# Mutating a two-helix minibinder against an SNF7 family protein

The surface that the binder covers is almost entirely helical, a long stretch of methionines and aliphatic side chains interspersed with charged and polar ones. It belongs to an SNF7 family protein from Rhabditida, and the sequence used may represent just one domain. The binder has 86 residues, arranged as two helices joined by a loop.

Target sequence: MMGLFGKKKDPKEQVREMQRKMRAEMRSLDRQVYAIQREEQKVTKEIKEAAKKGDREVCVVLAKSLLQSRKVIHDSCPLL

Starting binder sequence: DEDEDEDEEESREEIERRAKELAETRISLVAQGLKQAIRILLLAEMIREIIEEGGLEEDDEEFKELEREARRKLKRFREAVKALLQ

The two are predicted to dock like this:
Amino acid sequence: MMGLFGKKKDPKEQVREMQRKMRAEMRSLDRQVYAIQREEQKVTKEIKEAAKKGDREVCVVLAKSLLQSRKVIHDSCPLL
Amino acid sequence: DEDEDEDEEESREEIERRAKELAETRISLVAQGLKQAIRILLLAEMIREIIEEGGLEEDDEEFKELEREARRKLKRFREAVKALLQ
């Protein structure tokens, strides 16, 4: 029973519609997980290439960048 | 033509700029995923309320399966974030 005057929204139809929305968000999350995994691989590759060259300055700058992003994410999402 | 002094300064600025872009990209990707995770959890809560209020037993079984799938995907998201931050 959702409406005050227009009542008669079928609860089964309401559940189906919301499940469709939930599945759509779950597909979007799958795409986001893929994007995160690609980004992890990209960063790992850059660190490995810098280490191969012996380029300490690049390794230090990348490490600082990772630490900063870790802090921001923890501050933005305390449940992680 | 040009000496190494100018290359050294440009290389440092480029490295710092690239590192900043990488950090911002990581933060943005995680934030977007978190918003999606929150929407999934909110939808699940609303569906549960409607099923319980309406006594919708058939829909309850289907929803339990969807809920299980959602928990697996949320776990995968959490693991992907952990890997990214290590």
């Amino acid at each position: 029973m959702m409406g005050l005057f227009g009542k008669k929204k079928d609860p089964k139809e309401q559940v189906r519609e919301m499940q469709r929305k939930m599945r759509a968000e779950m597909r979007s999350l799958d795409r986001q997980v893929y994007a995160i995994q690609r980004e992890e691989q990209k960063v790992t590759k850059e660190i490995k290439e810098a280490a191969k060259k012996g380029d300490r300055e690049v390794c230090v700058v990348l490490a600082k960048s990772l630490l900063q992003s870790r802090k921001v994410i923890h501050d933005s999402c305390p449940l992680l | 033509d040009e000496d190494e002094d100018e290359d050294e300064e440009e290389s440092r600025e480029e490295i710092e700029r690239r590192a900043k872009e990488l950090a911002e990209t990581r933060i943005s990707l995680v934030a977007q995923g978190l918003k999606q995770a929150i929407r999934i959890l909110l939808l699940a809560e609303m569906i549960r309320e409607i099923i319980e209020e309406g006594g919708l037993e058939e829909d309850d079984e289907e929803f339990k399966e969807l809920e299980r799938e959602a928990r697996r995907k949320l776990k995968r998201f959490r693991e992907a974030v952990k890997a990214l931050l290590q």

All structures and binding effects described here are computed estimates, which experiments would have to confirm. Mutations are always in the binder, and each mutant is made from, and compared with, the current lead, initially the starting design.

## A23→Y, R26→W, Q36→H and A44→I

Together, A23→Y, R26→W, Q36→H and A44→I are computed to be neutral. On the first helix, Y23 reaches beyond target S65 to Q68 and S69. W26 trades arginine's hydrogen bond with target S69 for one with E40, H36 bonds to target E25, and I44 stays against target M22. These new contacts do not displace the starting design.

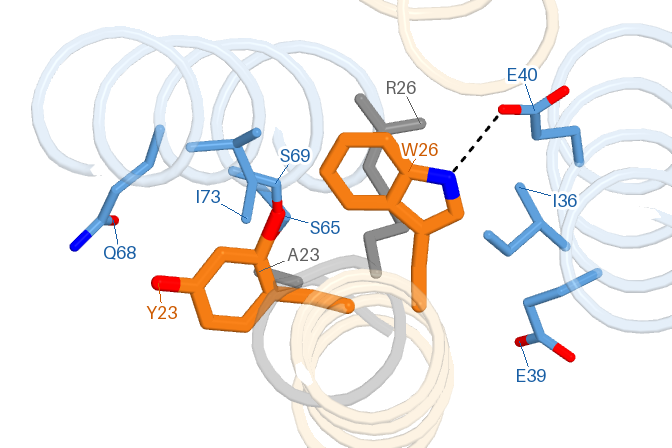
R26→W and A23→Y near target E39, E40, S65, Q68 and S69, with old side chains gray, new ones orange and target residues blue. Throughout, dashed lines are the polar contacts of just the one model drawn; the text follows the consensus of the predictions, so the two can differ.

## R12→F, L43→G and E62→Q

With R12→F, L43→G and E62→Q, the modelled interaction is essentially unchanged. Positions 12 and 62 give up salt bridges to target E57 and R23, respectively, and glycine removes the side chain that lay against target K21 and M22. The contacts do not explain why these losses are tolerated.

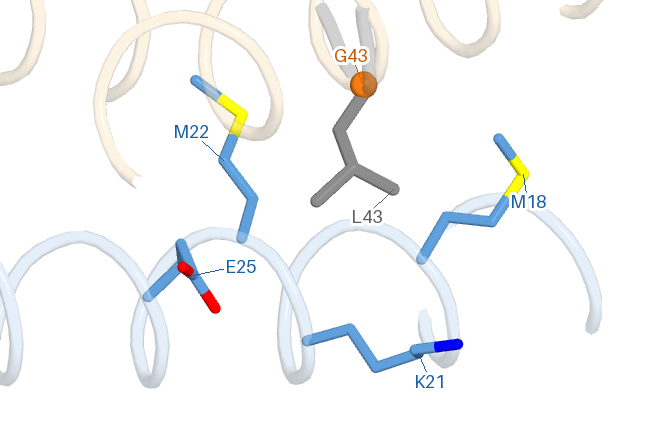
L43→G beside target M18, K21, M22 and E25.

## R26→W, L29→N, G33→A and E69→I

The combination of R26→W, L29→N, G33→A and E69→I is computed to be unfavorable. N29 keeps the backbone hydrogen bond to target Q32 but loses leucine's packing against A35, I36 and E39. A33 now touches target Q32, and I69 remains on target M26. Because W26 was tolerated earlier, the polar replacement at 29 is a plausible cause, though it is not isolated.

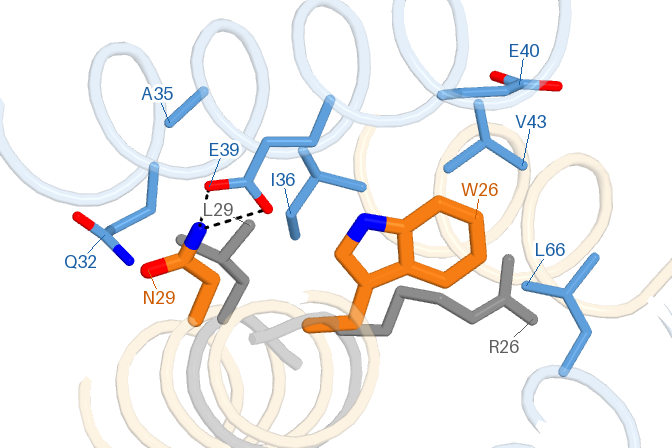
R26→W and L29→N among target Q32, A35, I36, E39, E40, V43 and L66.

## I15→L, Q32→E and Q36→I

The modelled interaction holds steady under I15→L, Q32→E and Q36→I. L15 spreads from target V58 onto E57 and V61, binder E32 settles against target Q32, and I36 adds target E25 and Q32 to its neighbors. Binder A23 meanwhile slips off target S65, and the broader packing brings no net gain.

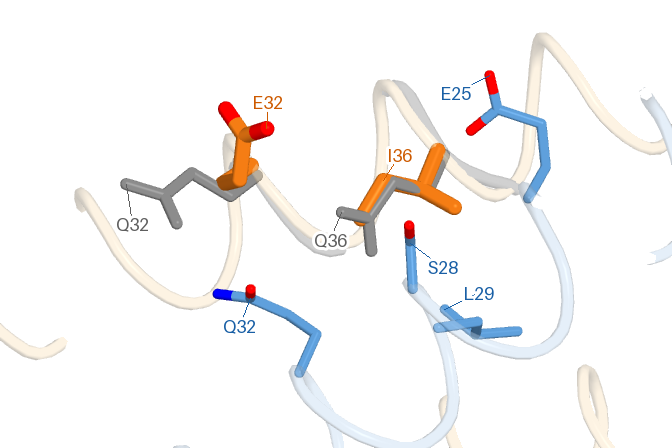
Q36→I and Q32→E facing target E25, S28, L29 and Q32.

## A19→G, A23→V and Q36→K

A19→G, A23→V and Q36→K are likewise computed to be neutral. Without its methyl group, position 19 leaves target V61, although its backbone still bonds to S65. V23 extends to target Q68 and S69, and K36 forms a hydrogen bond with target S28. The starting design remains the current lead.

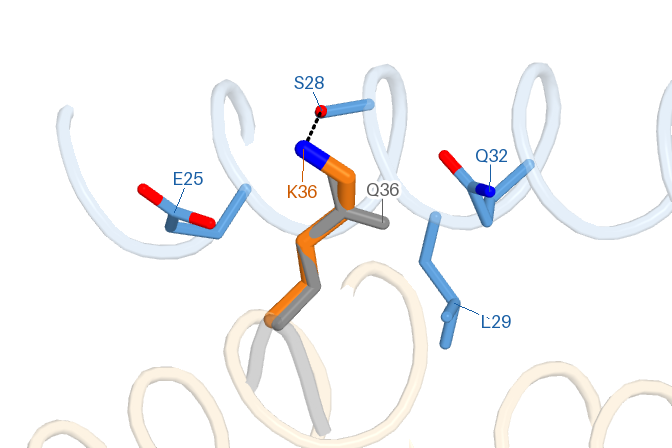
Q36→K with target E25, S28, L29 and Q32.

## I15→L, R18→H and A44→R

With I15→L, R18→H and A44→R, the modelled interaction gets stronger. L15 again covers target E57, V58 and V61. H18 replaces a salt bridge to target E46 with a hydrogen bond and close packing, while R44 keeps the contact with target M22. L15 brought no gain in its earlier combination, so the other mutations may contribute, but none can be credited alone. All three carry forward in the new current lead.

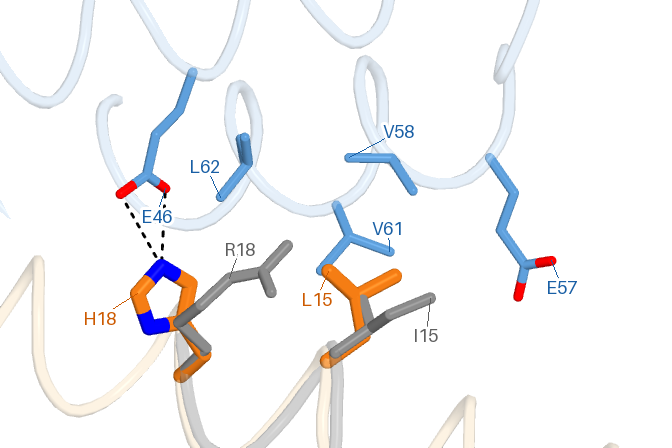
I15→L and R18→H beside target E46, E57, V58, V61 and L62.

## A23→V, Q32→E and Q36→I

Adding A23→V, Q32→E and Q36→I leaves the modelled interaction about where it was. V23 meets target S65 and Q68, E32 stays on target Q32, and I36 widens its footprint as before. Possibly offsetting this, binder A19 loses its backbone bond to target S65, and binder E58 its salt bridge to target K12.

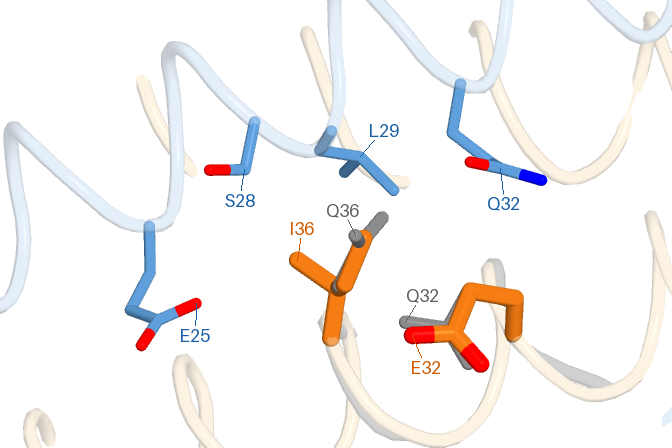
Q36→I and Q32→E next to target E25, S28, L29 and Q32.

## R12→P, L22→A, Q36→V and L85→Y

The modelled interaction gets weaker with R12→P, L22→A, Q36→V and L85→Y. Alanine at 22 no longer reaches target V43, and proline at 12, which has no steady target contact, may strain the first helix. V36 adds target E25, while Y85, near the end of the second helix, keeps target R70 and I73. Lost packing and helix distortion are both plausible causes.

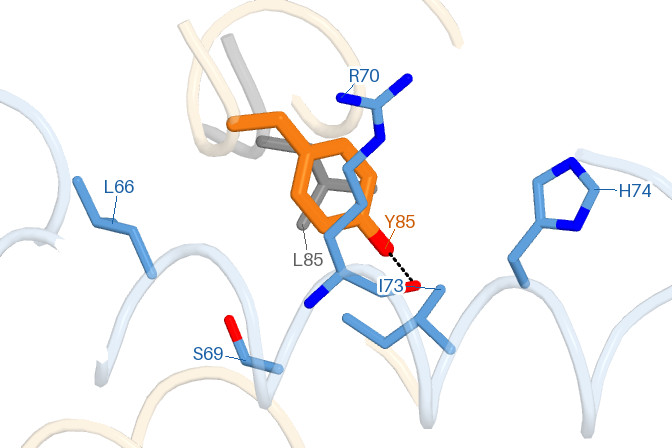
L85→Y near target L66, S69, R70, I73 and H74.

## A23→L, K73→L and L85→V

No appreciable change is computed for A23→L, K73→L and L85→V. L23 lies against target Q68 and S69. On the second helix, L73 exchanges the salt bridge to target D30 for added packing on L29, suggesting that a nonpolar contact can substitute here. V85 preserves the contacts with target R70 and I73.

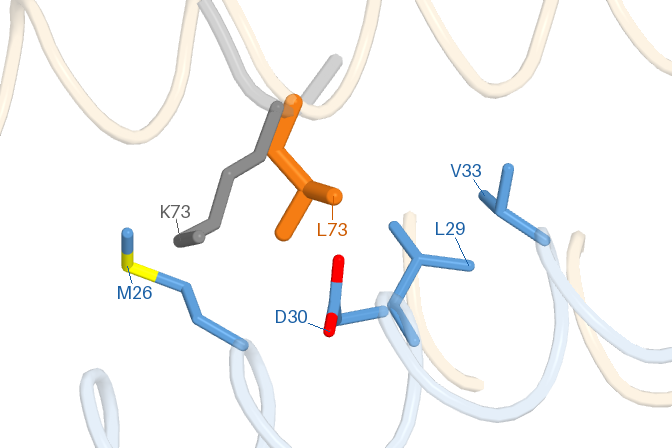
K73→L among target M26, L29, D30 and V33.

## A23→S, D59→S and L66→V

The mutant carrying A23→S, D59→S and L66→V is computed to be level with the current lead. S23 only grazes the target, and S59, in the loop, makes no lasting contact. The shorter V66 retains target Q19 but withdraws from M22, R23 and M26. A new salt bridge from binder R26 to target E40 may compensate.

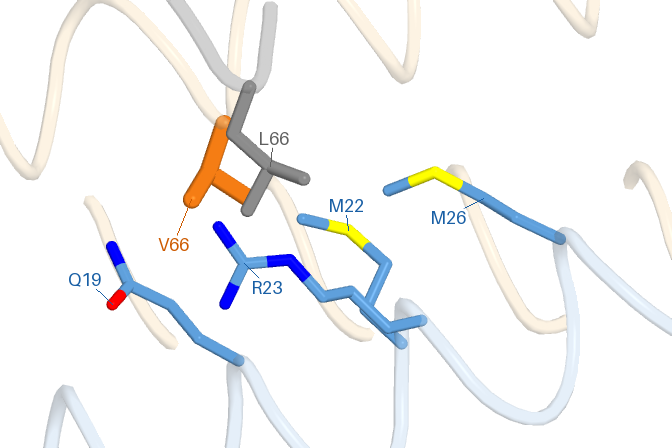
L66→V opposite target Q19, M22, R23 and M26.

## H18→V, L22→K, E62→D and L84→F

Taken together, H18→V, L22→K, E62→D and L84→F are computed to be unfavorable. V18 cannot make histidine's hydrogen bond to target E46. K22 pairs with that glutamate instead and touches target L62, but abandons V43, as A22 did. D62 stays peripheral, and F84 retains target I36, E39 and E40. The new salt bridge may be a poor exchange for the lost contacts.

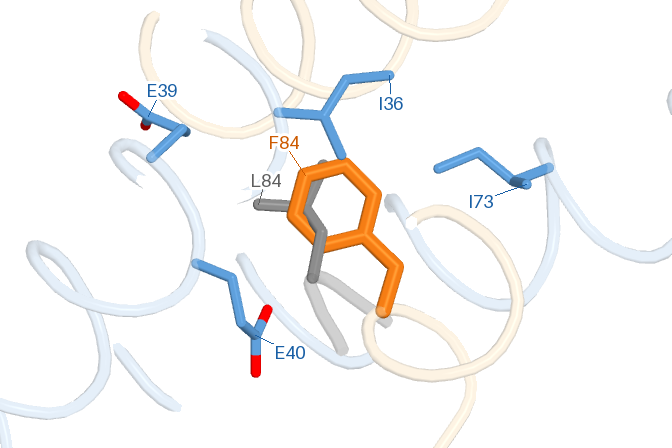
L84→F against target I36, E39, E40 and I73.

## A23→S, F63→W, K73→I and A83→K

A23→S, F63→W, K73→I and A83→K have little net effect on the modelled interaction. S23 remains marginal, the larger W63 reaches target Q19 and M22, and K83 rests against target E40. I73 touches target L29 and D30 but loses M26 and the salt bridge, which again appears dispensable.

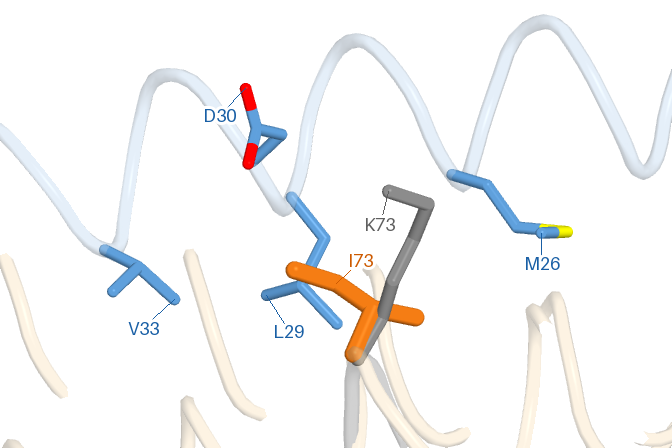
K73→I beside target M26, L29, D30 and V33.

## Q36→N, I47→V, L56→K and R78→K

The computed effect of Q36→N, I47→V, L56→K and R78→K is neutral. N36 adds a hydrogen bond to target E25, and V47 covers target M18 and Q19 as isoleucine did. In the loop, K56 keeps target K12 but loses P11, while K78 picks up target L80. None is carried forward.

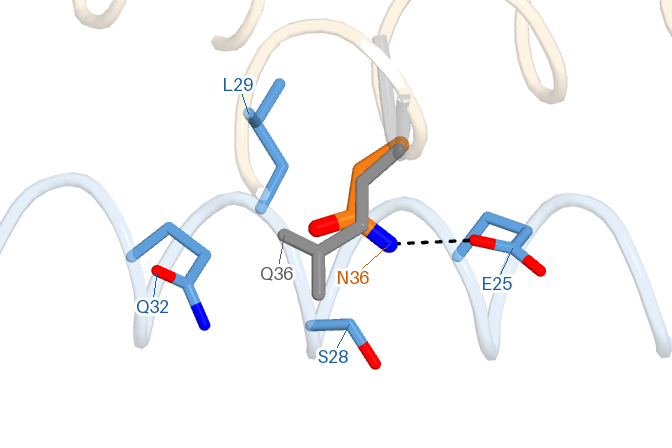
Q36→N with target E25, S28, L29 and Q32.

## L22→I, A23→V, I50→T and A83→V

L22→I, A23→V, I50→T and A83→V are computed to be favorable. I22 maintains the nonpolar contact with target V43. V23 fills in against target S65, Q68 and S69, and V83 against target E40, where the alanines scarcely reached. T50 keeps target P11, V15 and M18 but lets go of Q14. Binder R26 also gains a salt bridge to target E39 and packing on V43.

V23 appeared in two neutral mutants, so the gain may depend on the combination. All four mutations pass into the new current lead.

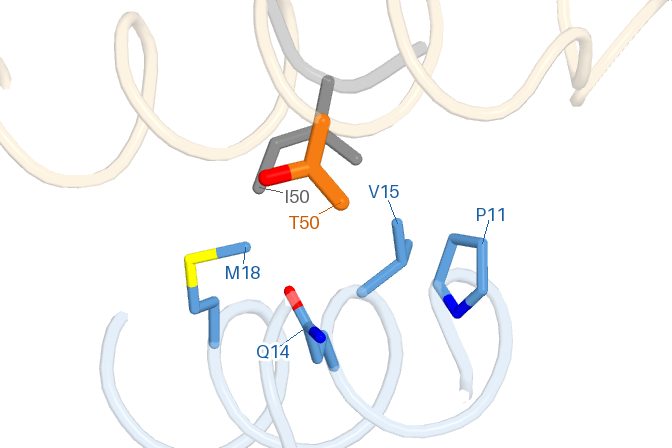
I50→T near target P11, Q14, V15 and M18.

## Q36→E, E62→Y and L85→D

The modelled interaction gets much weaker with Q36→E, E62→Y and L85→D. D85 keeps target R70 but loses I73 and H74, placing a charge where leucine supplied nonpolar packing. E36 bonds to target S28, though its charge may be unwelcome near target E25. Y62 replaces the salt bridge to target R23 with a hydrogen bond and packing, and binder R26 loses its salt bridge to target E39. Since valine was tolerated at 85, and several residues at 36, the new acidic groups are reasonable suspects.

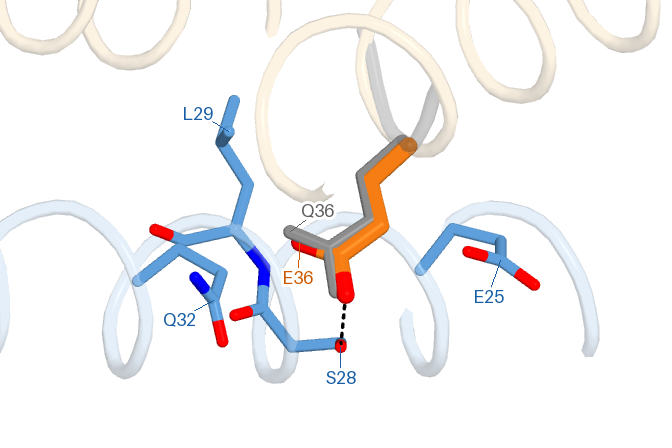
Q36→E facing target E25, S28, L29 and Q32.

## Q36→I, L56→A, L74→I and V83→R

With Q36→I, L56→A, L74→I and V83→R, the modelled interaction scarcely shifts. R83 forms a salt bridge with target E40, and I36 again adds target E25. A56 largely withdraws from target P11 and K12, while position 74 still only brushes target L29. The gains and losses may cancel.

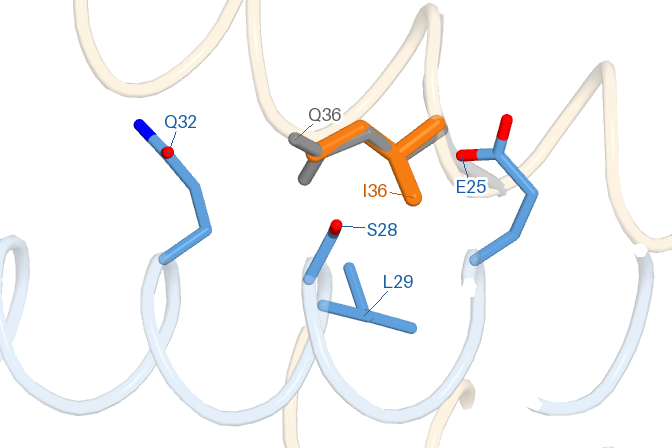
Q36→I beside target E25, S28, L29 and Q32.

## E16→N, I40→F, F77→Y and L84→F

The set E16→N, I40→F, F77→Y and L84→F is computed to be unfavorable. N16 stays at the edge, near target V61, and F40 keeps target M22, E25, M26 and L29. Y77 adds target L80, and F84 adds target E39 and I73, although binder R44 leaves target M22. These mostly expanded contacts do not explain the decline. Crowding is possible, and F84 occurred in an earlier unfavorable mutant, but it is never tested alone.

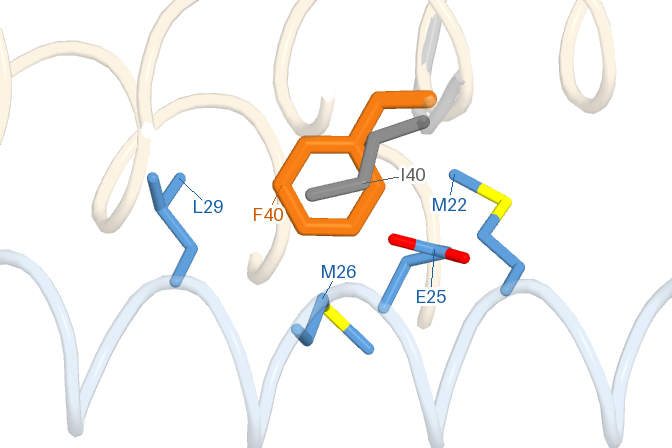
I40→F against target M22, E25, M26 and L29.

## E2→L, A19→G and G54→R

E2→L, A19→G and G54→R are computed to make little difference. Position 2 has no steady target contact in either form, and G19 restores the backbone hydrogen bond to target S65. R54, at the end of the first helix, reaches target P11 as binder T50 leaves it. The current lead stands.

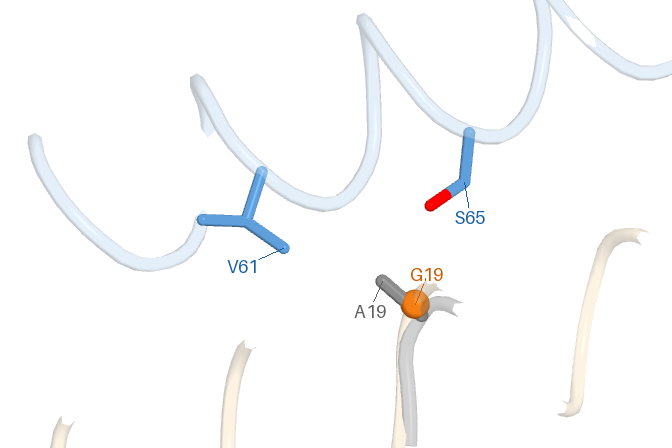
A19→G near target V61 and S65.

## What the predictions favor on this surface

The best design overall carries I15→L, R18→H, L22→I, A23→V, A44→R, I50→T and A83→V. Its modelled interaction is stronger than that of the starting design, and its interface is predicted with confidence.

Final binder sequence: DEDEDEDEEESREELERHAKEIVETRISLVAQGLKQAIRILLLREMIRETIEEGGLEEDDEEFKELEREARRKLKRFREAVKVLLQ

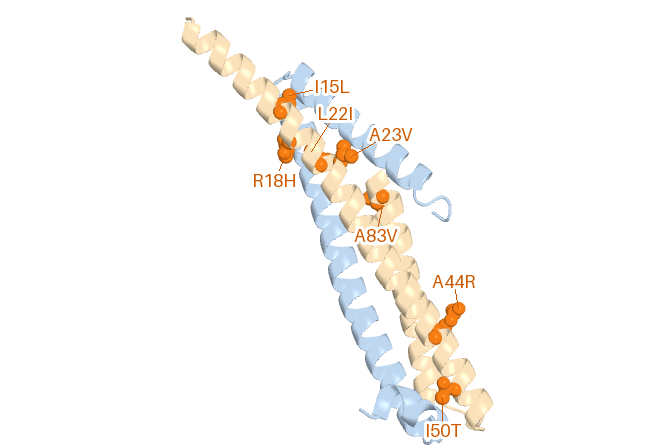
The whole final complex, with the target pale blue, the binder pale orange and side chains that differ from the start as orange spheres.

The predictions favor extended nonpolar coverage, although combined mutations make every assignment to a single position an inference. Binder I40, L43, I47 and L66 cover the target's methionine strip of M18, M22 and M26, while binder L29, F77 and L84 surround target I36. Aliphatic residues suit position 15 against target V58 and V61, position 22 against target V43, and position 85 against target I73. Valines at 23 and 83 fit where alanine falls short.

Among polar contacts, the favored design pairs binder H18 with target E46 and binder R26 with target E39. Salt bridges from positions 12, 62 and 73 appear replaceable, position 36 accepts varied side chains, and mutants with smaller residues at 43, 47 or 66 hold their ground.

The predictions argue against polar residues at 29, alanine or lysine at 22, valine at 18, proline at 12, and added aromatic bulk at 40 or 84. Above all, they disfavor the combination that puts acidic side chains at 36 and 85.